# Shaping a helical minibinder against coatomer subunit zeta

Target, coatomer subunit zeta from Dendrobium: MEPYPSVKNILLLDSEGKRVAVKYYADDWPTQAAKLAFEKSVFTKTQKTNARTEAEIAMFDGYIVVYKFIQDLHFFVTGGDNENELILATVLQGFFDAVGLILRNNVDKRTALENLDLILLCLDEIIDGGIILETEASVIAGKTTSDSLDGMSSLSEQTISQALATAREHLARSLLK

Starting minibinder, 75 residues: SAEDRAMLEEVREALEVAREAIERFAGHLSPKTRRKFERRLRLLEEAYQPRVEQVEQEEREEEEEEGGGGSSRRR

Folding the sequences together gives this model.
């Protein structure tokens, strides 16, 4: 048993259960097939729930999953069944609200994929190796945007920024399929 | 599919172009700016690898459905 709270995964799935952004922190899912199976199971068990006004909790297969939906996005935070669900809910709320701040309240699949690198940075400001670093949404969003590439104006910086933007755009296109 | 593989090859090439640009211009970047670019590259690479594995898994499943009786594995 771990001496402090830990998160096993955080998932952002679309309304069809397909990945937008996922992070796994525990050894429970050693293969890509196991991860995809868990994602399908979570989506199937939760998709008909009205999780749009308040977050909901699902408990199955030794896991606690807290989740919330907005537009075509489904947000999930998973812990073990001995974890405090209020702590998991706090992580979920922090992530949910931080994404809202980062995407300027245009929280949908297309906007998230257009900003995929910021969504991934946001997750890293919240969790490191399953350990909770920060849950206050304004702090999370501030740290995420302070790593922004905005204001990089030299030719060298613009060349690198464009190369990264190109890679992000191709990756987003692959995920939008 | 061939389309999926072509899309992933475009991602792979773009990631390599970004890595090469960071290395080429390293002497023109402050250490802080270089770390920001490297972090963004790593995040995109980490998202890319699971997508490759997903496409490979889907192709294995398609082969099992379409070629189950005609596998070319030689004995």

The binder lays two helices across the site. Helix 1 follows a helical stretch of the target that presents Ile160, Leu164, Ala167 and Leu171. Helix 2 passes the target's Leu149, Met152 and Leu121 and the acidic Asp117 and Asp147, then reaches toward its Lys23 and Gln32.

All structures and binding effects here are model predictions, and none is an experimental result. Each candidate is made from, and compared with, the best design so far, called the reference.

## Contacts along both helices

The first candidate combines I22V and Y48M, and computed binding stays about level. The binder's Val22 meets the target's Ile160 as isoleucine did, while Met48 settles against the target's Leu171, which tyrosine only grazed. A smaller side chain in one place and closer contact in another bring no net benefit, so the reference stands.

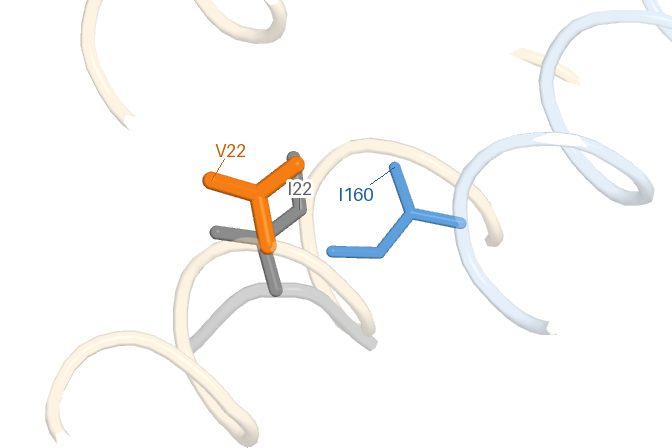
I22V beside the target's Ile160, with the old side chain gray, the new one orange and target residues blue. Dashes in these pictures mark polar contacts in a single prediction; the text counts only contacts that most of the models share.

With M7H and R40H, the modelled interaction gets much stronger. The binder's His7 lies against the target's Ser174, whereas methionine touched Arg173 and Lys177. At binder position 40, histidine exchanges arginine's salt bridge to the target's Asp117 for a hydrogen bond. It keeps the bond to the Asp147 backbone and the contacts with Leu121 and Leu149, adding Ser148 and giving up Leu164.

A compact ring that can hydrogen bond may suit this partly polar, partly greasy pocket better than a long charged chain, although the two substitutions cannot be credited separately. Both enter the reference.

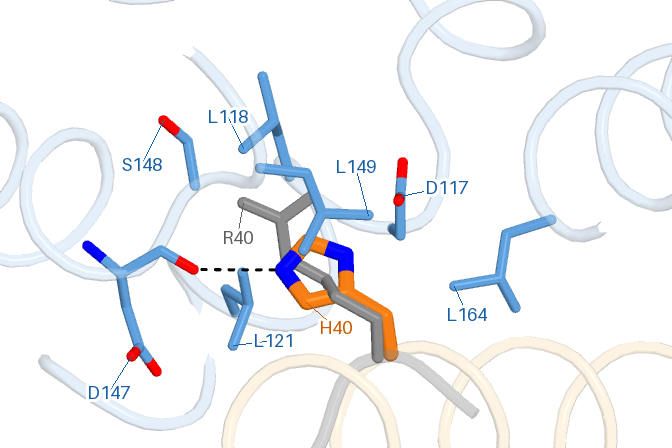
R40H among target residues including Asp117, Leu121, Asp147 and Leu149.

A14W with R39M leaves computed binding essentially unchanged. The binder's Trp14 adds the target's Ala163 to alanine's contacts with Thr166 and Ala167. Met39 still touches the target's Leu121 but cannot form arginine's salt bridges to Asp124 and Asp147. The gain and loss may cancel, or both may be minor. Neither substitution is kept.

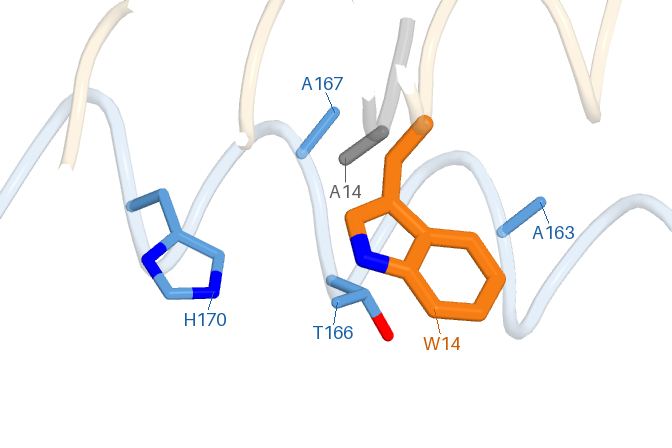
A14W near the target's Ala163, Thr166, Ala167 and His170.

Computed binding goes down when L44W is paired with E53L. The binder's Leu44 touched the target's Asp117 and Arg168, and tryptophan extends this to Leu116, Leu120 and Leu171. Leu53 meets the target's Gln32 as glutamate did. Despite its wider reach, the large ring may crowd the interface, or leucine may be a poorer neighbor for the polar glutamine. The pair is dropped.

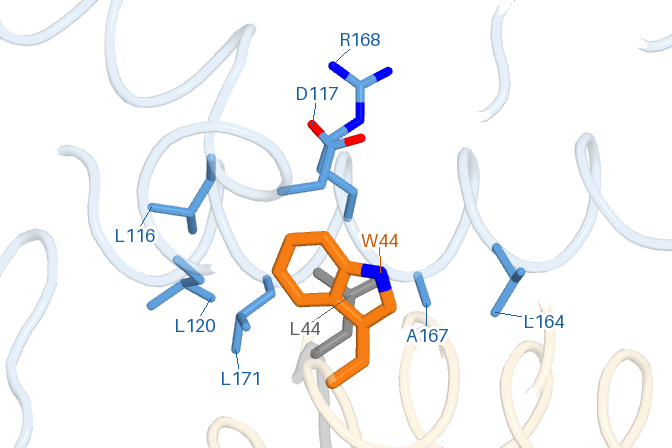
L44W among target residues including Leu116, Asp117, Leu120, Arg168 and Leu171.

## The surface around the target's Ile160 and Leu164

A18L alone makes the modelled interaction weaker. The binder's Leu18 touches the same target residues as alanine, Ala163 and Leu164. Meanwhile, the binder's Leu15 loses the target's Ala167, and its Ile22 loses Ile160. The larger side chain probably props the helices apart where they otherwise sit close, so alanine stays.

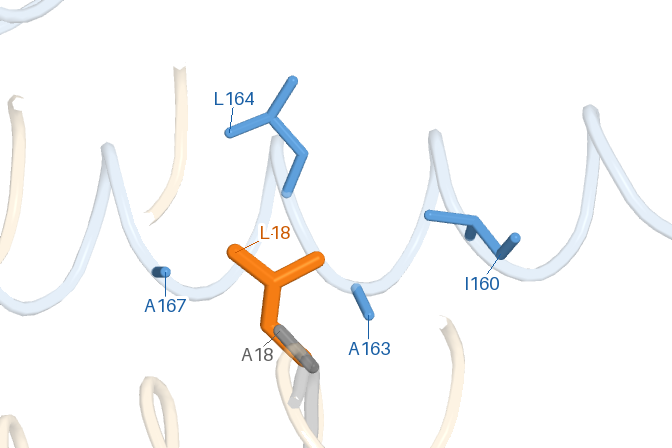
A18L facing the target's Ile160, Ala163, Leu164 and Ala167.

Next come L15I and L29P, and computed binding falls sharply. In the reference, the binder's Leu15 rests on the target's Ala167, and Leu29, in the connecting loop, rests on Ile160. The candidate has no reliable bound arrangement, so its contacts cannot be read. Isoleucine branches close to the helix backbone and proline restricts the loop, and either could disturb the fit. Both leucines are retained.

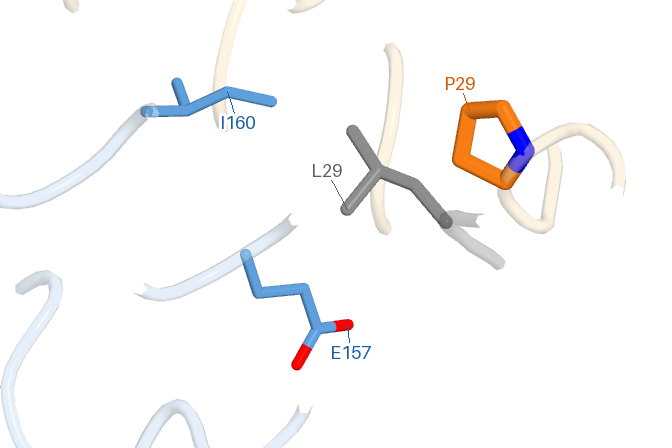
L29P near the target's Glu157 and Ile160.

Combining F25L with H40R also gives a far weaker modelled interaction. The binder's Leu25 keeps phenylalanine's partners on the target, Ser156, Thr159 and Ile160, though with a smaller side chain. Arg40 regains the salt bridge to the target's Asp117 and the contact with Leu164, but lacks histidine's contacts with Leu121 and Ser148. This is consistent with a preference for histidine, although losing the aromatic ring at 25 may contribute. The reference is unchanged.

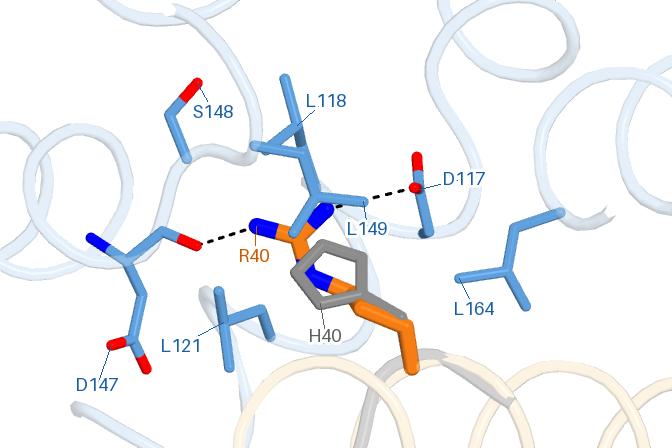
H40R with target residues including Asp117, Leu121, Ser148 and Leu164.

## The neighboring pockets around the target's Leu149

F37H sends computed binding steeply down. The binder's Phe37 sits among the target's Leu149, Met152, Glu157, Ile160, Ser161 and Leu164, a largely hydrophobic hollow. With histidine, the model cannot place the binder with confidence. A smaller, polar ring would plausibly fill the hollow less well and bury nitrogens that need partners. It is not adopted.

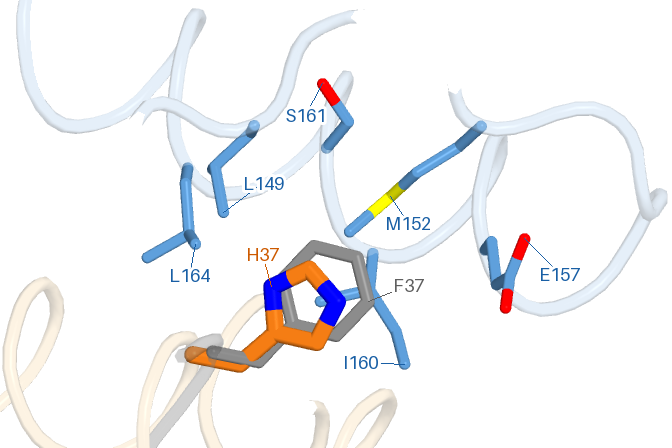
F37H at the target pocket that includes Leu149, Met152, Ile160 and Leu164.

The modelled interaction is much weaker with F37W too, again without a dependable bound structure. Tryptophan is aromatic and largely hydrophobic, so those properties alone seem insufficient. Its double ring may be too big for the space that phenylalanine fills, and it is set aside.

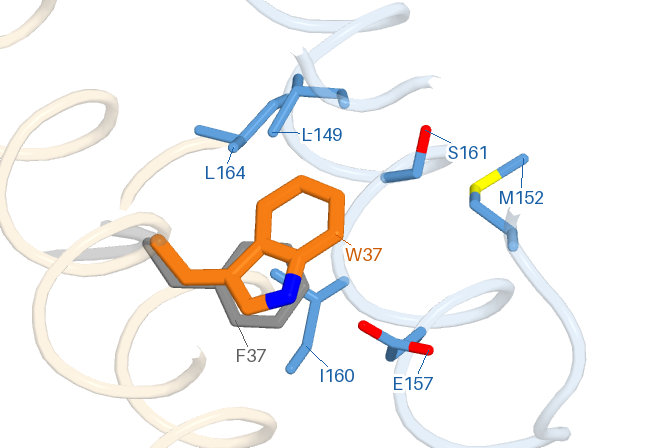
F37W with the target's Leu149, Met152, Glu157, Ile160, Ser161 and Leu164.

For H40R together with Q54E, computed binding goes down. The binder's Glu54 touches the target's Leu36, whereas glutamine only brushed Lys18. Arg40 forms its salt bridge to the target's Asp117 and this time keeps Leu121, but again misses Ser148. Neither return to arginine is a single substitution, yet both fare worse, which suggests that histidine fits better despite giving up a charge pair. His40 and Gln54 remain.

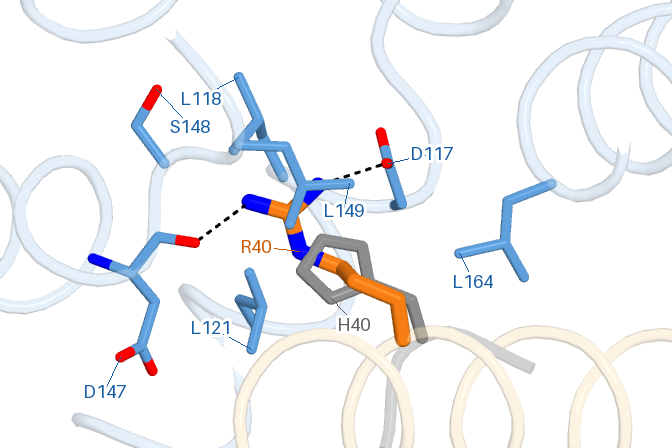
H40R beside target residues including Asp117, Leu121, Ser148 and Leu149.

F37N weakens the modelled interaction greatly and yields no trustworthy placement of the binder. A short polar amide is unlikely to replace phenylalanine's packing against the target's Leu149, Met152 and Ile160. Taken with histidine and tryptophan, it suggests that the hollow selects for both size and nonpolar character. Phe37 stays.

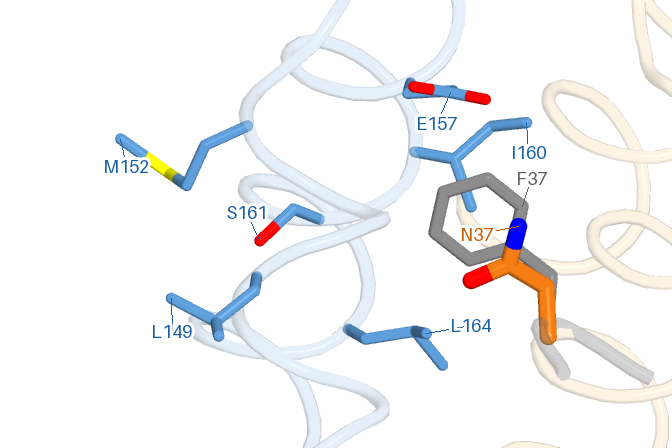
F37N facing target residues including Leu149, Met152, Ile160 and Leu164.

## Helix 1 and the edges of the site

E10I with V11Y produces no appreciable change in computed binding. The binder's Ile10 lies against the target's His170, as glutamate did. Tyr11 keeps valine's contact with the target's Leu171 and trades His170 for Ala167. The larger ring appears to be accommodated, but the pair offers no advantage and is not carried forward.

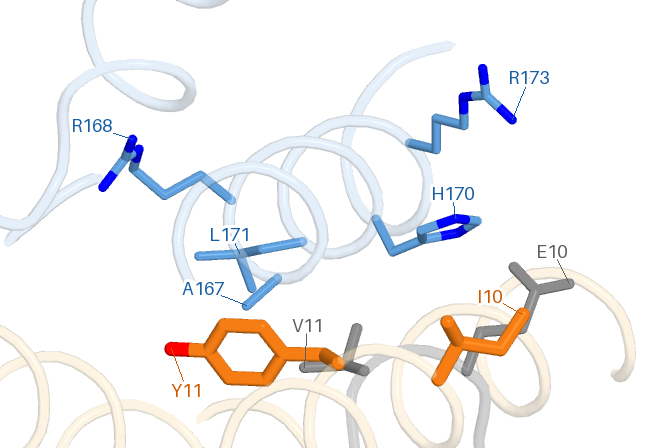
V11Y and E10I near target residues including Ala167, His170 and Leu171.

Under F25P, the modelled interaction gets weaker. The binder's Phe25 covered the target's Ser156, Thr159 and Ile160, whereas proline makes no consistent contact. Proline also lacks the backbone NH used in helical hydrogen bonding, so lost packing and a disturbed helix end could both matter. Phenylalanine is kept.

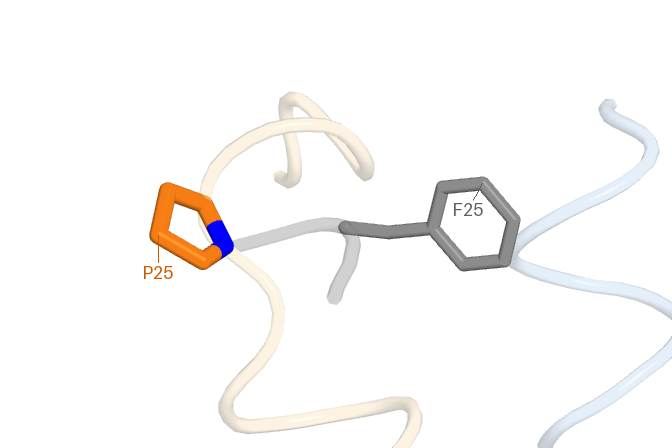
F25P with the old binder laid onto the new pose, where no target residue is near enough to be drawn.

V11M on its own raises computed binding. The binder's Met11 touches the target's Ala167 and Leu171, where valine touched His170 and Leu171. Tyrosine reached the same pair, so the partners alone do not explain the gain. Methionine's flexible, unbranched chain may conform better to this nonpolar patch, and it generally suits a helix better than valine.

The binder's His7 also gains a hydrogen bond to the target's His170, but this appears in unchanged and weaker candidates too, making it a poor explanation. Met11 joins the reference.

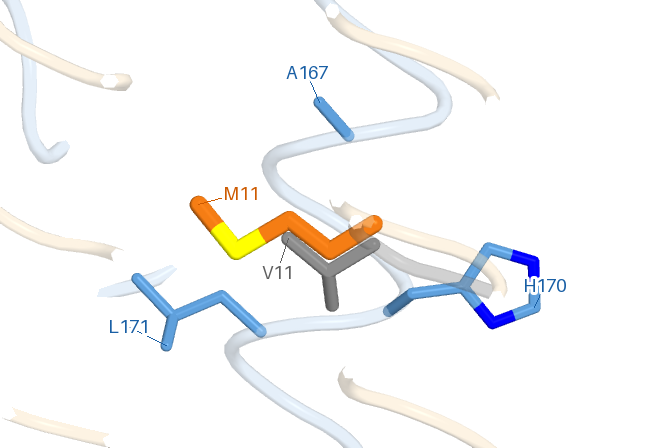
V11M beside the target's Ala167, His170 and Leu171.

With E10M and P50D, the modelled interaction gets stronger. The binder's Met10 keeps glutamate's contact with the target's His170. On helix 2, Pro50 made a backbone hydrogen bond to the target's Gln32, whereas Asp50 makes one to Arg19 and lies against Arg19 and Val22. Nearby, the binder's Glu46 gains a salt bridge to the target's Lys23, and its Gln54 packs against Lys18.

Removing proline may let helix 2 settle along this basic edge, where an acidic residue is a reasonable match. The contribution of Met10 cannot be separated, and both substitutions are kept.

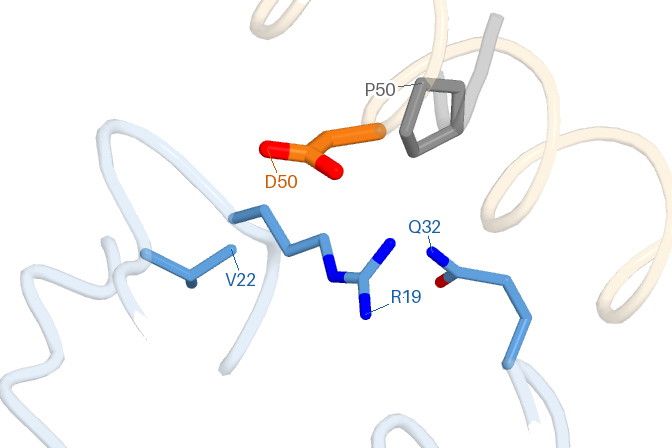
P50D near the target's Arg19, Val22 and Gln32.

## The resulting interface

The best design overall carries M7H, E10M, V11M, R40H and P50D. Its predicted binding is far stronger than that of the starting design, and its interface is modelled with confidence.

Final sequence: SAEDRAHLEMMREALEVAREAIERFAGHLSPKTRRKFERHLRLLEEAYQDRVEQVEQEEREEEEEEGGGGSSRRR

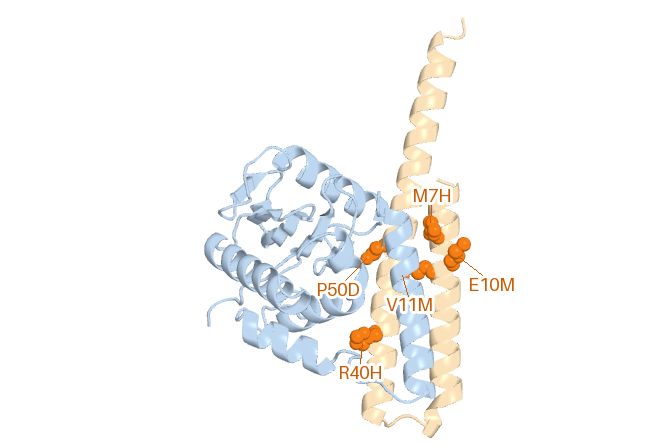
The final complex, with the target pale blue, the binder pale orange and side chains that differ from the start as orange spheres.

## What this target wants from a binder

The predictions favor phenylalanine at binder position 37, in the hollow formed by the target's Leu149, Met152 and Ile160. Beside it, they point to histidine at 40, hydrogen bonding to the target's Asp117 and the Asp147 backbone, although that evidence comes from paired substitutions.

Along binder helix 1, they favor methionine at 11 against the target's Ala167 and Leu171, a small residue at 18 facing Leu164, and phenylalanine at 25 over Ser156 and Thr159. The binder's His7, Met10 and Asp50 belong to favorable pairs, with Asp50 reaching the target's Arg19.

The models argue against polar or oversized side chains at binder position 37, leucine at 18 and proline at 25. They also give reason to keep the leucines at 15, 29 and 44, though each was changed only as part of a pair. On this surface, predicted binding seems to depend more on a side chain's fit than on how many neighbors it can touch.